# A minibinder for a scallop DUF1772 protein

A lysine stands out on this target's helical surface, its charged tip rising beside a largely greasy stretch of leucines, prolines and methionine. The target is a DUF1772 domain-containing protein from the scallop Mizuhopecten yessoensis, and the binder is an 82-residue minibinder. All structures and outcomes here are computed predictions, and nothing has been measured in an assay.

Target sequence: MEKEMVGEICKVSATAFCGLFAGSALGSNYTTMPALMKIEDTSALRVGWKHHFLLGAKMMPCLALGSMLSGGVACYLDNTDAKYYWLAGAGCMAFILPYTKAVMLSDIHKLLKDDVIEERGADWVRENINTWDKRHFVRSMASTVGFGIFLYALYNRK

Starting binder: KEKEKKRKKEEKILKIILKILKIFLKKLKEKLEKVEKKMKENPNDDEVTVDFWFIVEEIVYIIIIIIAVKKIIEIKERIIKK

Modelled complex:
Amino acid sequence: MEKEMVGEICKVSATAFCGLFAGSALGSNYTTMPALMKIEDTSALRVGWKHHFLLGAKMMPCLALGSMLSGGVACYLDNTDAKYYWLAGAGCMAFILPYTKAVMLSDIHKLLKDDVIEERGADWVRENINTWDKRHFVRSMASTVGFGIFLYALYNRK
Amino acid sequence: KEKEKKRKKEEKILKIILKILKIFLKKLKEKLEKVEKKMKENPNDDEVTVDFWFIVEEIVYIIIIIIAVKKIIEIKERIIKK
């Protein structure tokens, strides 16, 4: 009884956190970043991007961890073959941090330096902010795939 | 017999993985101490702030993985004893 209740709560939580992550991440790719890129002054663009990134860095890891933990517990408590769907969705969310470290972090550090425009030029900064957006889209797709997996598992749970 | 030998080999591999994860956790904790010092010296440095948050997240991930691996080992030890 208690394990069944915890398992069901974790299934719903994994799906909800993942959906919130995917929605917020896609919102960045399809609304926030296109709007920021309309700013002609690269100094203003970089400041906007910096604060977008820093605010996102507070919220998004919490959603990813919540989804990953809940999905992992759901997998552990599930006694059926459906547990592999919970594992797969949790794996999609667990992918995000290693991907960010390996692919994005070095260029993020460069963009966060206050003198980056003087050091590297306005064109470099604008191109690298655009590149950041494209690399972020990979995180958005990973979470969307995880969300689809979680939704399928949730709909077919028995 | 072959099934039991496979299970013991898998358990040995998991214990090696656990040892590696604990070493990595120790290194991350040392990095955290260094970044905390830099944050105190440079509280408005956005790069140091990002490093702090990223290391904290890495530590959380590694702790979760260590707990999961320990649980898998515990389960396999119970099966081997039976």
């Amino acid at each position: 009884m208690e394990k069944e209740m915890v398992g069901e709560i974790c299934k719903v939580s994994a799906t909800a956190f993942c959906g919130l992550f995917a929605g917020s991440a896609l919102g960045s790719n399809y609304t926030t970043m296109p709007a920021l890129m309309k700013i002609e002054d690269t100094s203003a663009l970089r400041v906007g991007w910096k604060h977008h990134f820093l605010l996102g860095a507070k919220m998004m890891p919490c959603l990813a961890l919540g989804s990953m933990l809940s999905g992992g517990v759901a997998c552990y408590l599930d006694n059926t073959d459906a547990k592999y769907y919970w594992l797969a969705g949790a794996g999609c969310m667990a992918f995000i941090l290693p991907y960010t470290k390996a692919v994005m972090l070095s260029d993020i550090h460069k963009l966060l330096k206050d003198d980056v425009i003087e050091e590297r030029g306005a064109d470099w900064v604008r191109e690298n902010i655009n590149t950041w957006d494209k690399r972020h889209f990979v995180r958005s797709m990973a979470s969307t795939v995880g969300f689809g997996i979680f939704l399928y598992a949730l709909y077919n749970r028995k | 017999k072959e099934k039991e030998k496979k299970r013991k080999k898998e358990e040995k591999i998991l214990k090696i993985i656990l040892k590696i994860l604990k070493i990595f956790l120790k290194k991350l904790k040392e990095k955290l101490e260094k970044v905390e010092k830099k944050m105190k010296e440079n509280p408005n440095d956005d790069e140091v702030t990002v490093d702090f948050w990223f290391i904290v997240e890495e530590i959380v991930y590694i702790i979760i993985i260590i707990i999961a691996v320990k649980k898998i080992i515990e389960i396999k030890e119970r099966i081997i004893k039976k």

That lysine is target K101. The starting binder lays its second helix across the site, pairing its E58 with K101 and setting its F54 and Y61 on the neighbouring nonpolar surface. Each variant makes one swap in the running best and replaces it only if predicted to bind better.

1. Y61K replaces the binder tyrosine that lies against target L65, M68, A94 and L97. The Y61K variant is predicted to bind the target far worse, so the starting design stays. No reliable bound arrangement emerges, which leaves no new contacts to inspect. The likely trouble is that lysine gives up a broad ring and brings a charge into a nonpolar patch, where shedding its water is costly.

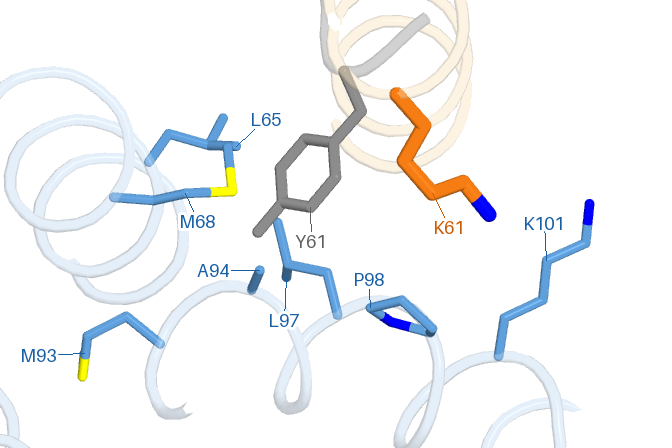
Binder Y61K, with the old side chain in gray, the new one in orange and target residues, including L65, M68, A94 and L97, in blue. Dashes in these pictures mark polar contacts in a single prediction; the description keeps to bonds found in a majority of the models.

2. D51Y puts a tyrosine in place of the binder aspartate that hydrogen-bonds to target H109. Against the running best, the variant is predicted to bind more weakly, and it is dropped. Its placement on the target is uncertain. A long aromatic side chain probably cannot reproduce the geometry with which a short polar one meets the histidine.

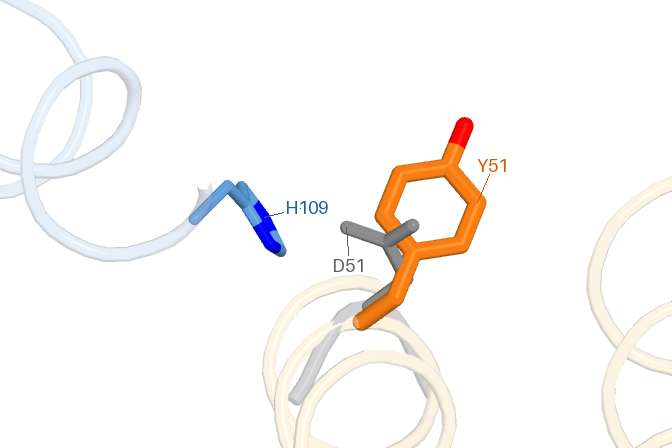
Binder D51Y beside target H109.

3. E57Y changes a binder glutamate that rests on target P61 and L97. Taken on its own, E57Y appears in the prediction to favor binding, and it enters the running best. The tyrosine keeps those neighbours, adds target L65 and hydrogen-bonds to the backbone of target A57 and K58. Farther along, binder I65 now meets target M68, and binder I75 meets target Y76. The ring likely suits this nonpolar surface better than a carboxylate does, while holding its hydroxyl within reach of the main chain.

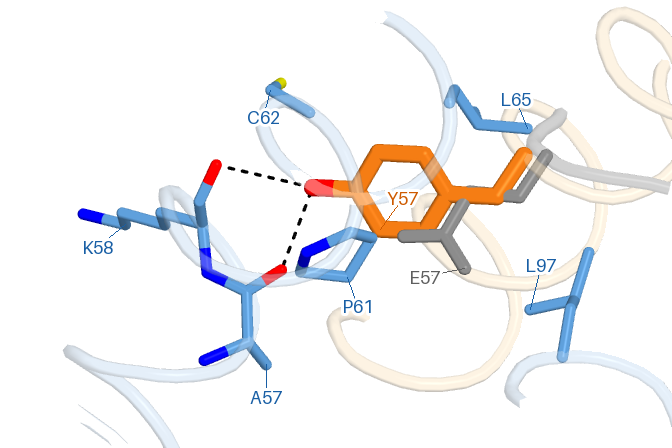
Binder E57Y with target A57, K58, P61, L65 and L97.

4. The binder next receives Y61H, at a tyrosine that now touches target L65, M68, A94, L97 and P98 and hydrogen-bonds to the A94 backbone. The predicted outcome for binding is an improvement, and Y61H is carried forward with E57Y. Histidine preserves the hydrogen bond and most of the packing. Elsewhere, binder E47 gains a hydrogen bond to target H109, and binder W53 reaches target L54. Bonding through a ring nitrogen may seat the helix more favorably, though the local contacts are too similar to settle the reason.

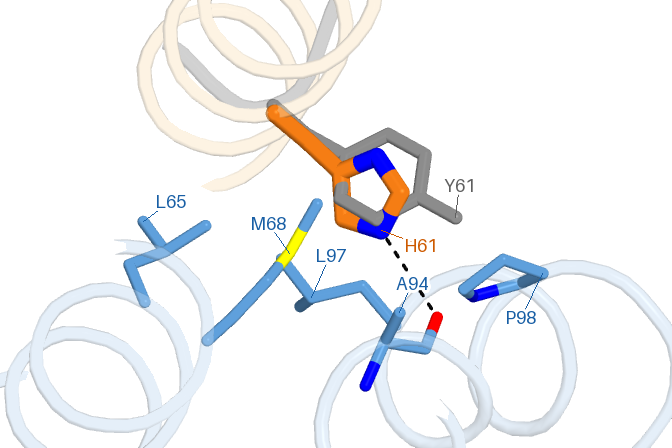
Binder Y61H among target L65, M68, A94, L97 and P98.

5. E58N alters the binder glutamate that lies along target K101 and forms a salt bridge with it. The bottom line on E58N is much poorer predicted binding, so glutamate stays. The variant has no dependable modelled position on the target. Asparagine is both neutral and shorter, so it presumably sacrifices the attraction to the lysine along with the reach to lie against it.

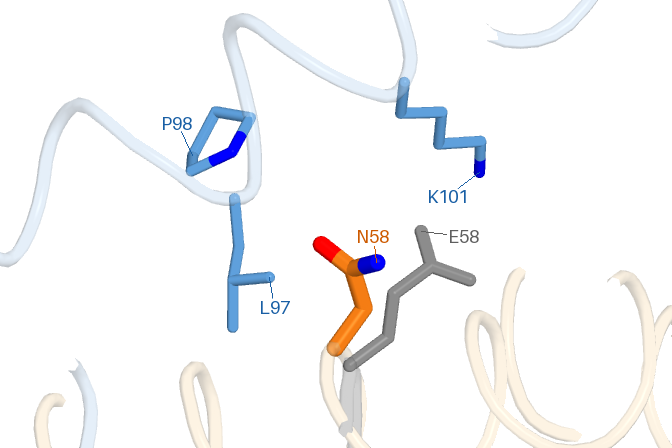
Binder E58N with target L97, P98 and K101.

6. I64Y exchanges a binder isoleucine that sits against target M68 and L69. The I64Y variant is computed to bind the target far worse and is set aside. Its docking is too uncertain to yield contacts. One plausible reading is that the helices approach closely here, leaving room for a compact aliphatic group but not for a long, rigid ring with a polar tip.

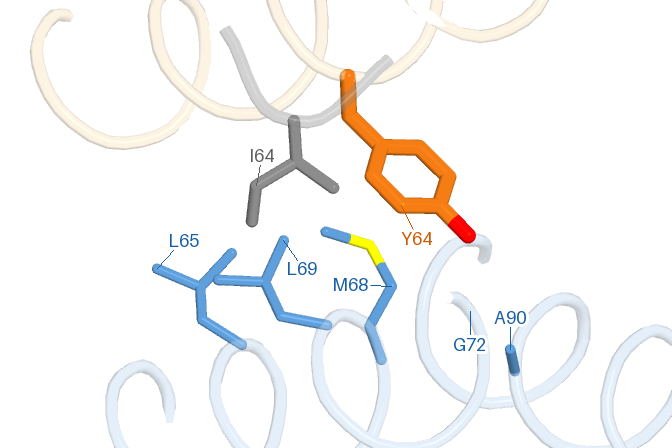
Binder I64Y with target L65, M68, L69, G72 and A90.

7. I65V trims one carbon from a binder isoleucine in contact with target M68. Set against the running best, the variant is predicted to bind about the same, and isoleucine is retained. Valine only grazes the methionine, and binder W53 loses touch with target L54, A57 and K58. That these losses cost so little suggests that the contacts involved are peripheral.

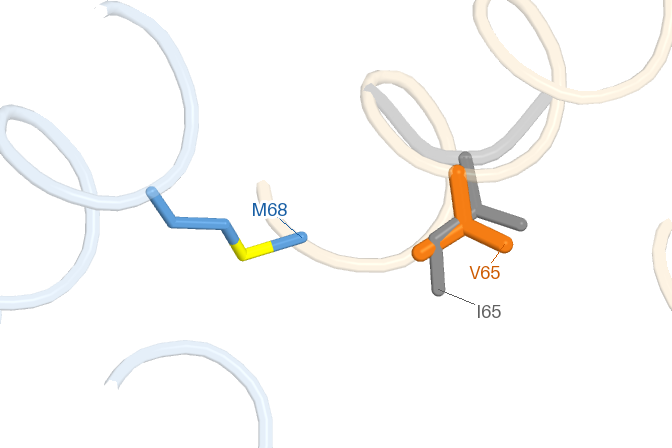
Binder I65V next to target M68.

8. Y57M replaces the binder tyrosine that covers target P61, L65 and L97 and bonds to the backbone of target A57 and K58. By itself, Y57M is predicted to disfavor binding strongly, so tyrosine remains. No trustworthy complex is obtained. Methionine is greasy but flexible and has no hydroxyl, which suggests that hydrophobicity alone is insufficient here. The flat ring, the hydrogen bonding or both may be what counts.

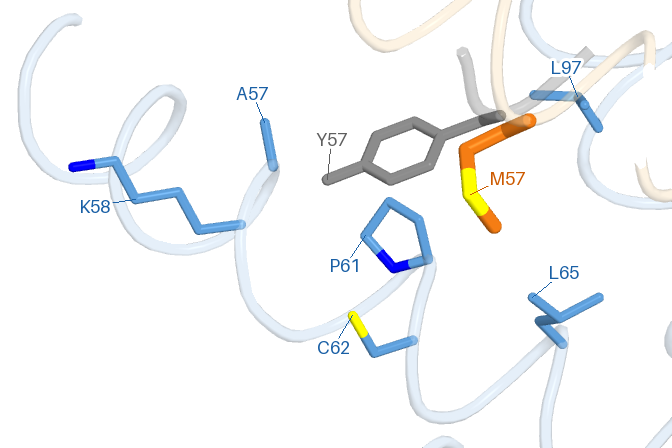
Binder Y57M with target A57, K58, P61, L65 and L97.

9. I75V is made near the far end of the binder's second helix, where isoleucine leans on target Y76. The computed result is essentially no change in binding, and the running best stands. Valine scarcely reaches the tyrosine, so this contact at the edge of the site probably contributes little.

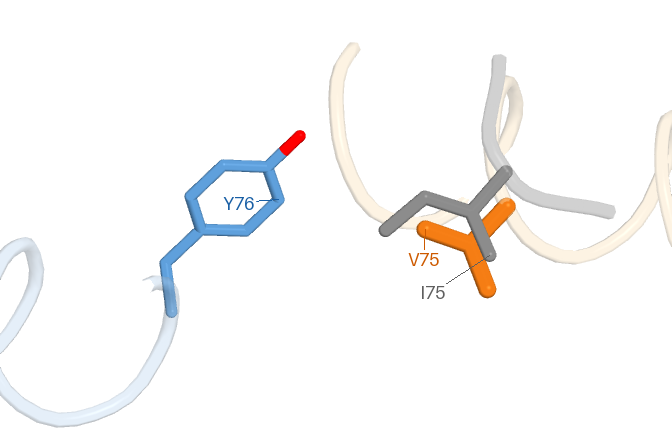
Binder I75V beside target Y76.

10. H61I swaps the binder histidine that nestles among target L65, M68, L97 and P98 and bonds to the A94 backbone. The verdict on H61I is far poorer predicted binding, and histidine is kept. The binder cannot be placed with any assurance. Isoleucine matches the greasy surroundings, but its branched side chain has neither a flat face nor a hydrogen-bond donor, and either lack could explain the decline.

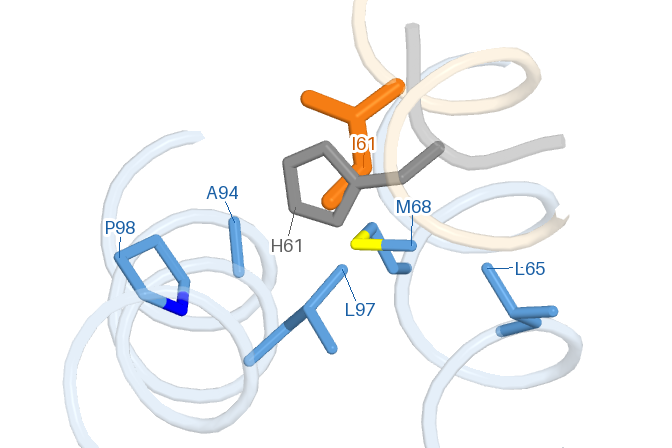
Binder H61I among target L65, M68, A94, L97 and P98.

11. F54M changes the binder phenylalanine spread over target L97, T100, K101 and L105. The F54M variant is expected to bind the target about as well, so phenylalanine stays. Methionine holds on to target L97 and K101 while letting go of T100 and L105. Nonpolar cover for the leucine and the lysine's hydrocarbon stem seems to be enough, with or without a ring.

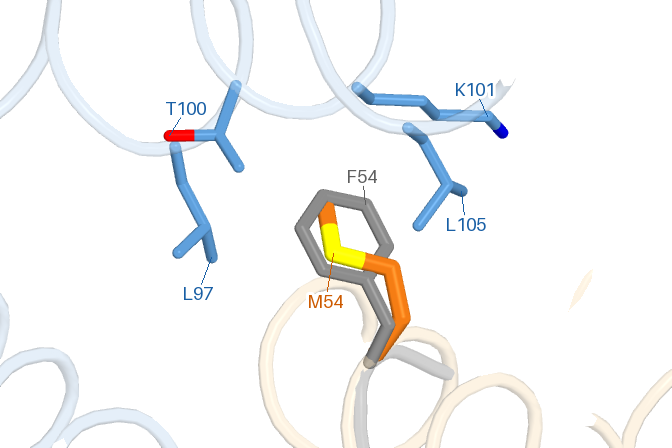
Binder F54M with target L97, T100, K101 and L105.

12. H61N puts an amide in place of the binder histidine, whose ring touches target L65, M68, L97 and P98 and bonds to the A94 backbone. Compared with the running best, the variant is predicted to bind far more weakly and is discarded. Asparagine still meets target L65, M68 and L97, but loses P98 and the backbone bond. Binder E47 also loses its bond to target H109, and binder W53 leaves target L54 and A57. Having a donor is apparently insufficient when the side chain lacks the reach or shape to present it.

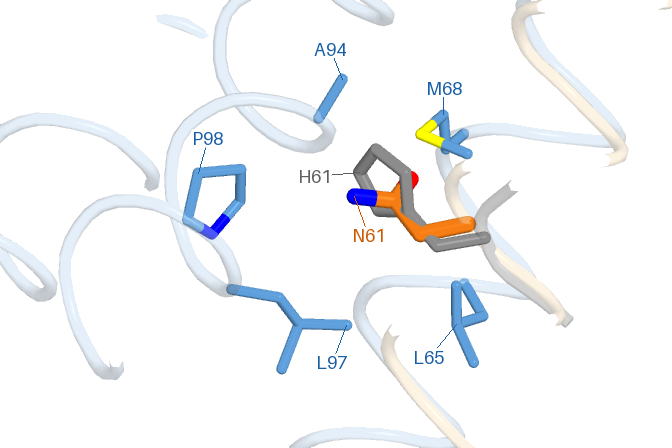
Binder H61N among target L65, M68, A94, L97 and P98.

13. D51N removes the charge from the binder aspartate that bonds to target H109. Taken alone, D51N appears neutral for predicted binding, and it is not adopted. Asparagine keeps the hydrogen bond, while binder V50 gains contact with that histidine and binder E47 loses its bond to it. Read alongside D51Y, this suggests that the position calls for a small hydrogen-bonding group, with charge optional.

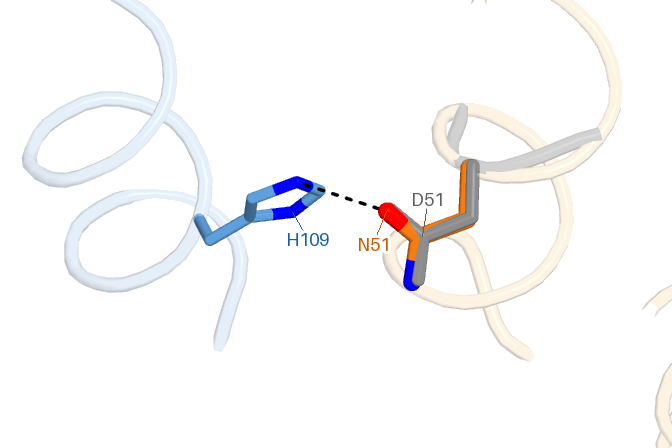
Binder D51N beside target H109.

14. W53L is made at a binder tryptophan lying over target L54, A57 and K58. The modelled outcome for binding is an improvement, and W53L joins E57Y and Y61H in the running best. Leucine touches only target A57 and K58, but binder E47 now meets target L112 and forms a salt bridge with target K113. Binder K31 is also no longer close to the like-charged target K101, although binder Y57 loses its bond to the target A57 backbone. The smaller side chain may let the binder settle into a position with better charge pairing.

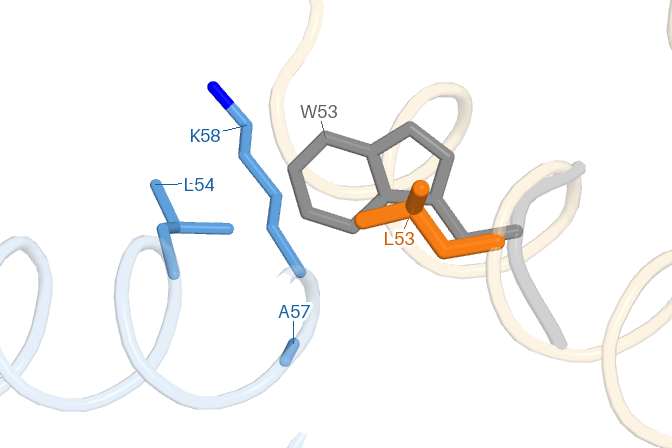
Binder W53L with target L54, A57 and K58.

15. E47V replaces the binder glutamate that bonds to target H109, touches L112 and pairs with K113. The upshot for E47V is that predicted binding is about unaffected, so glutamate is retained. Valine rests against target H109 and L112, and binder D46 picks up contact with L112 as well. The new packing may offset the lost polar interactions, which are often worth little at a rim where water competes for them.

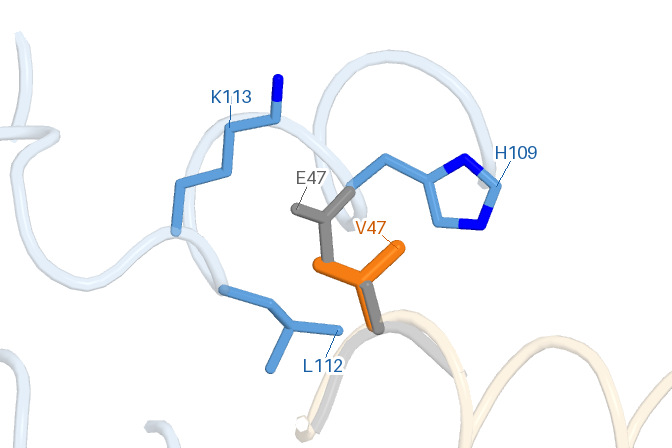
Binder E47V with target H109, L112 and K113.

16. K9A shortens a lysine on the binder's first helix that has no persistent contact with the target. The K9A variant is predicted to bind about as well, and the running best is unchanged. Alanine likewise finds no lasting partner, and binder E47 slips off target L112 at no evident cost. Position 9 probably lies too far from the interface to matter much.

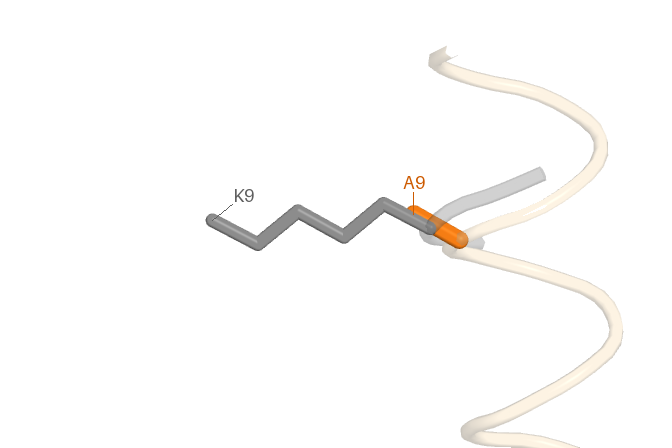
Binder K9A, with no target residue near enough to be drawn.

17. H61W enlarges the binder histidine, which at this stage contacts target L65, M68 and L97 and bonds to the A94 backbone. The variant and the running best are computed to bind about equally, so histidine stays. Tryptophan keeps all of these interactions and adds target P98. Changes elsewhere are mixed: binder Y57 regains its bond to target A57, for instance, but binder K31 again approaches target K101. The site evidently has room for a larger ring, and the aromatic NH donor that tryptophan shares with histidine likely explains their similar showing.

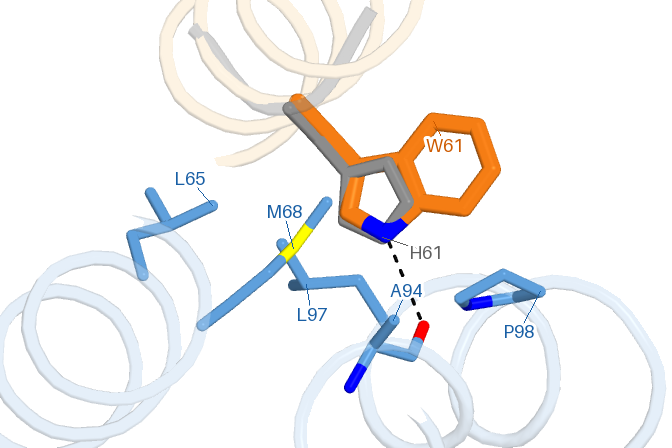
Binder H61W among target L65, M68, A94, L97 and P98.

18. D46N neutralizes a binder aspartate that touches target K50 and L54, forms a salt bridge with K50 and sits near the like-charged target D114. On its own, D46N is predicted to disfavor binding, and aspartate is kept. Asparagine retains only target L54, and binder E47 loses contact with target L112. Since the two side chains are so alike in size, the attraction to the lysine probably outweighs any repulsion from the nearby acid.

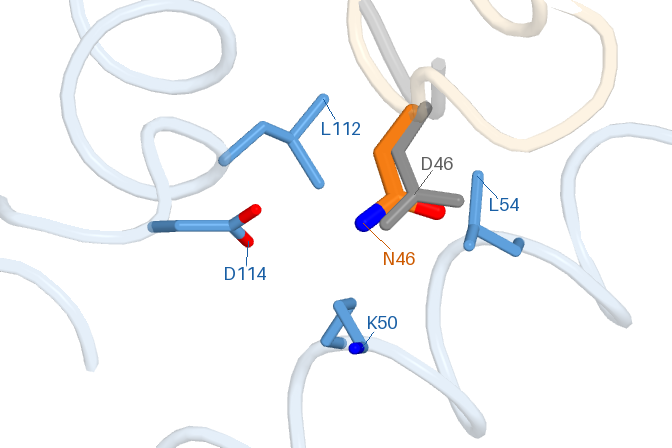
Binder D46N with target K50, L54, L112 and D114.

The best design overall carries W53L, E57Y and Y61H. It is predicted to bind far better than the starting design, and its interface is modelled with confidence.

Final binder: KEKEKKRKKEEKILKIILKILKIFLKKLKEKLEKVEKKMKENPNDDEVTVDFLFIVYEIVHIIIIIIAVKKIIEIKERIIKK

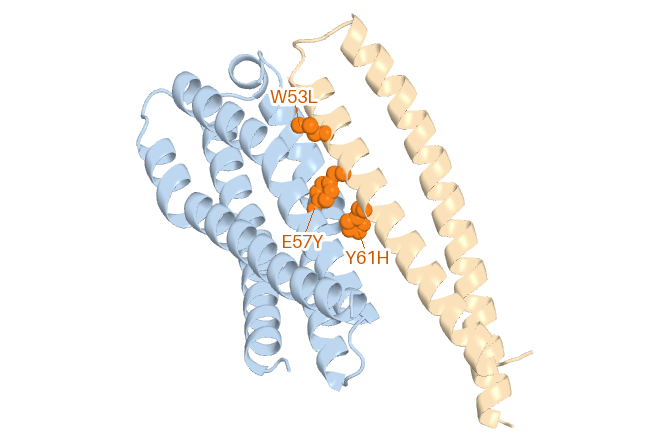
The whole final complex, with the target in pale blue, the binder in pale orange and the side chains changed by W53L, E57Y and Y61H as orange spheres.

For this target, the predictions favor a helix with polar aromatic rings at its centre and acids facing the target's lysines. Binder position 61 does best with a ring that can lie among target L65, M68 and L97 while donating a hydrogen bond to the A94 backbone. Histidine and tryptophan both serve, and tyrosine does less well than histidine. Binder position 57 favors tyrosine over target P61, L65 and L97. Its backbone hydrogen bonds are absent from the final model, so ring packing may be the steadier contribution. Binder E58 and D46 supply the charge partners for target K101 and K50.

Around that core, the predictions favor moderate size on the binder: leucine over tryptophan at 53, isoleucine over tyrosine at 64, and aspartate or asparagine at 51 to meet target H109. There is latitude for methionine at binder position 54, valine at 47, 65 or 75, and alanine at 9, each tried singly. The swaps to avoid are lysine, isoleucine or asparagine at 61, methionine at 57, tyrosine at 51 or 64, and asparagine in place of the acid at 46 or 58.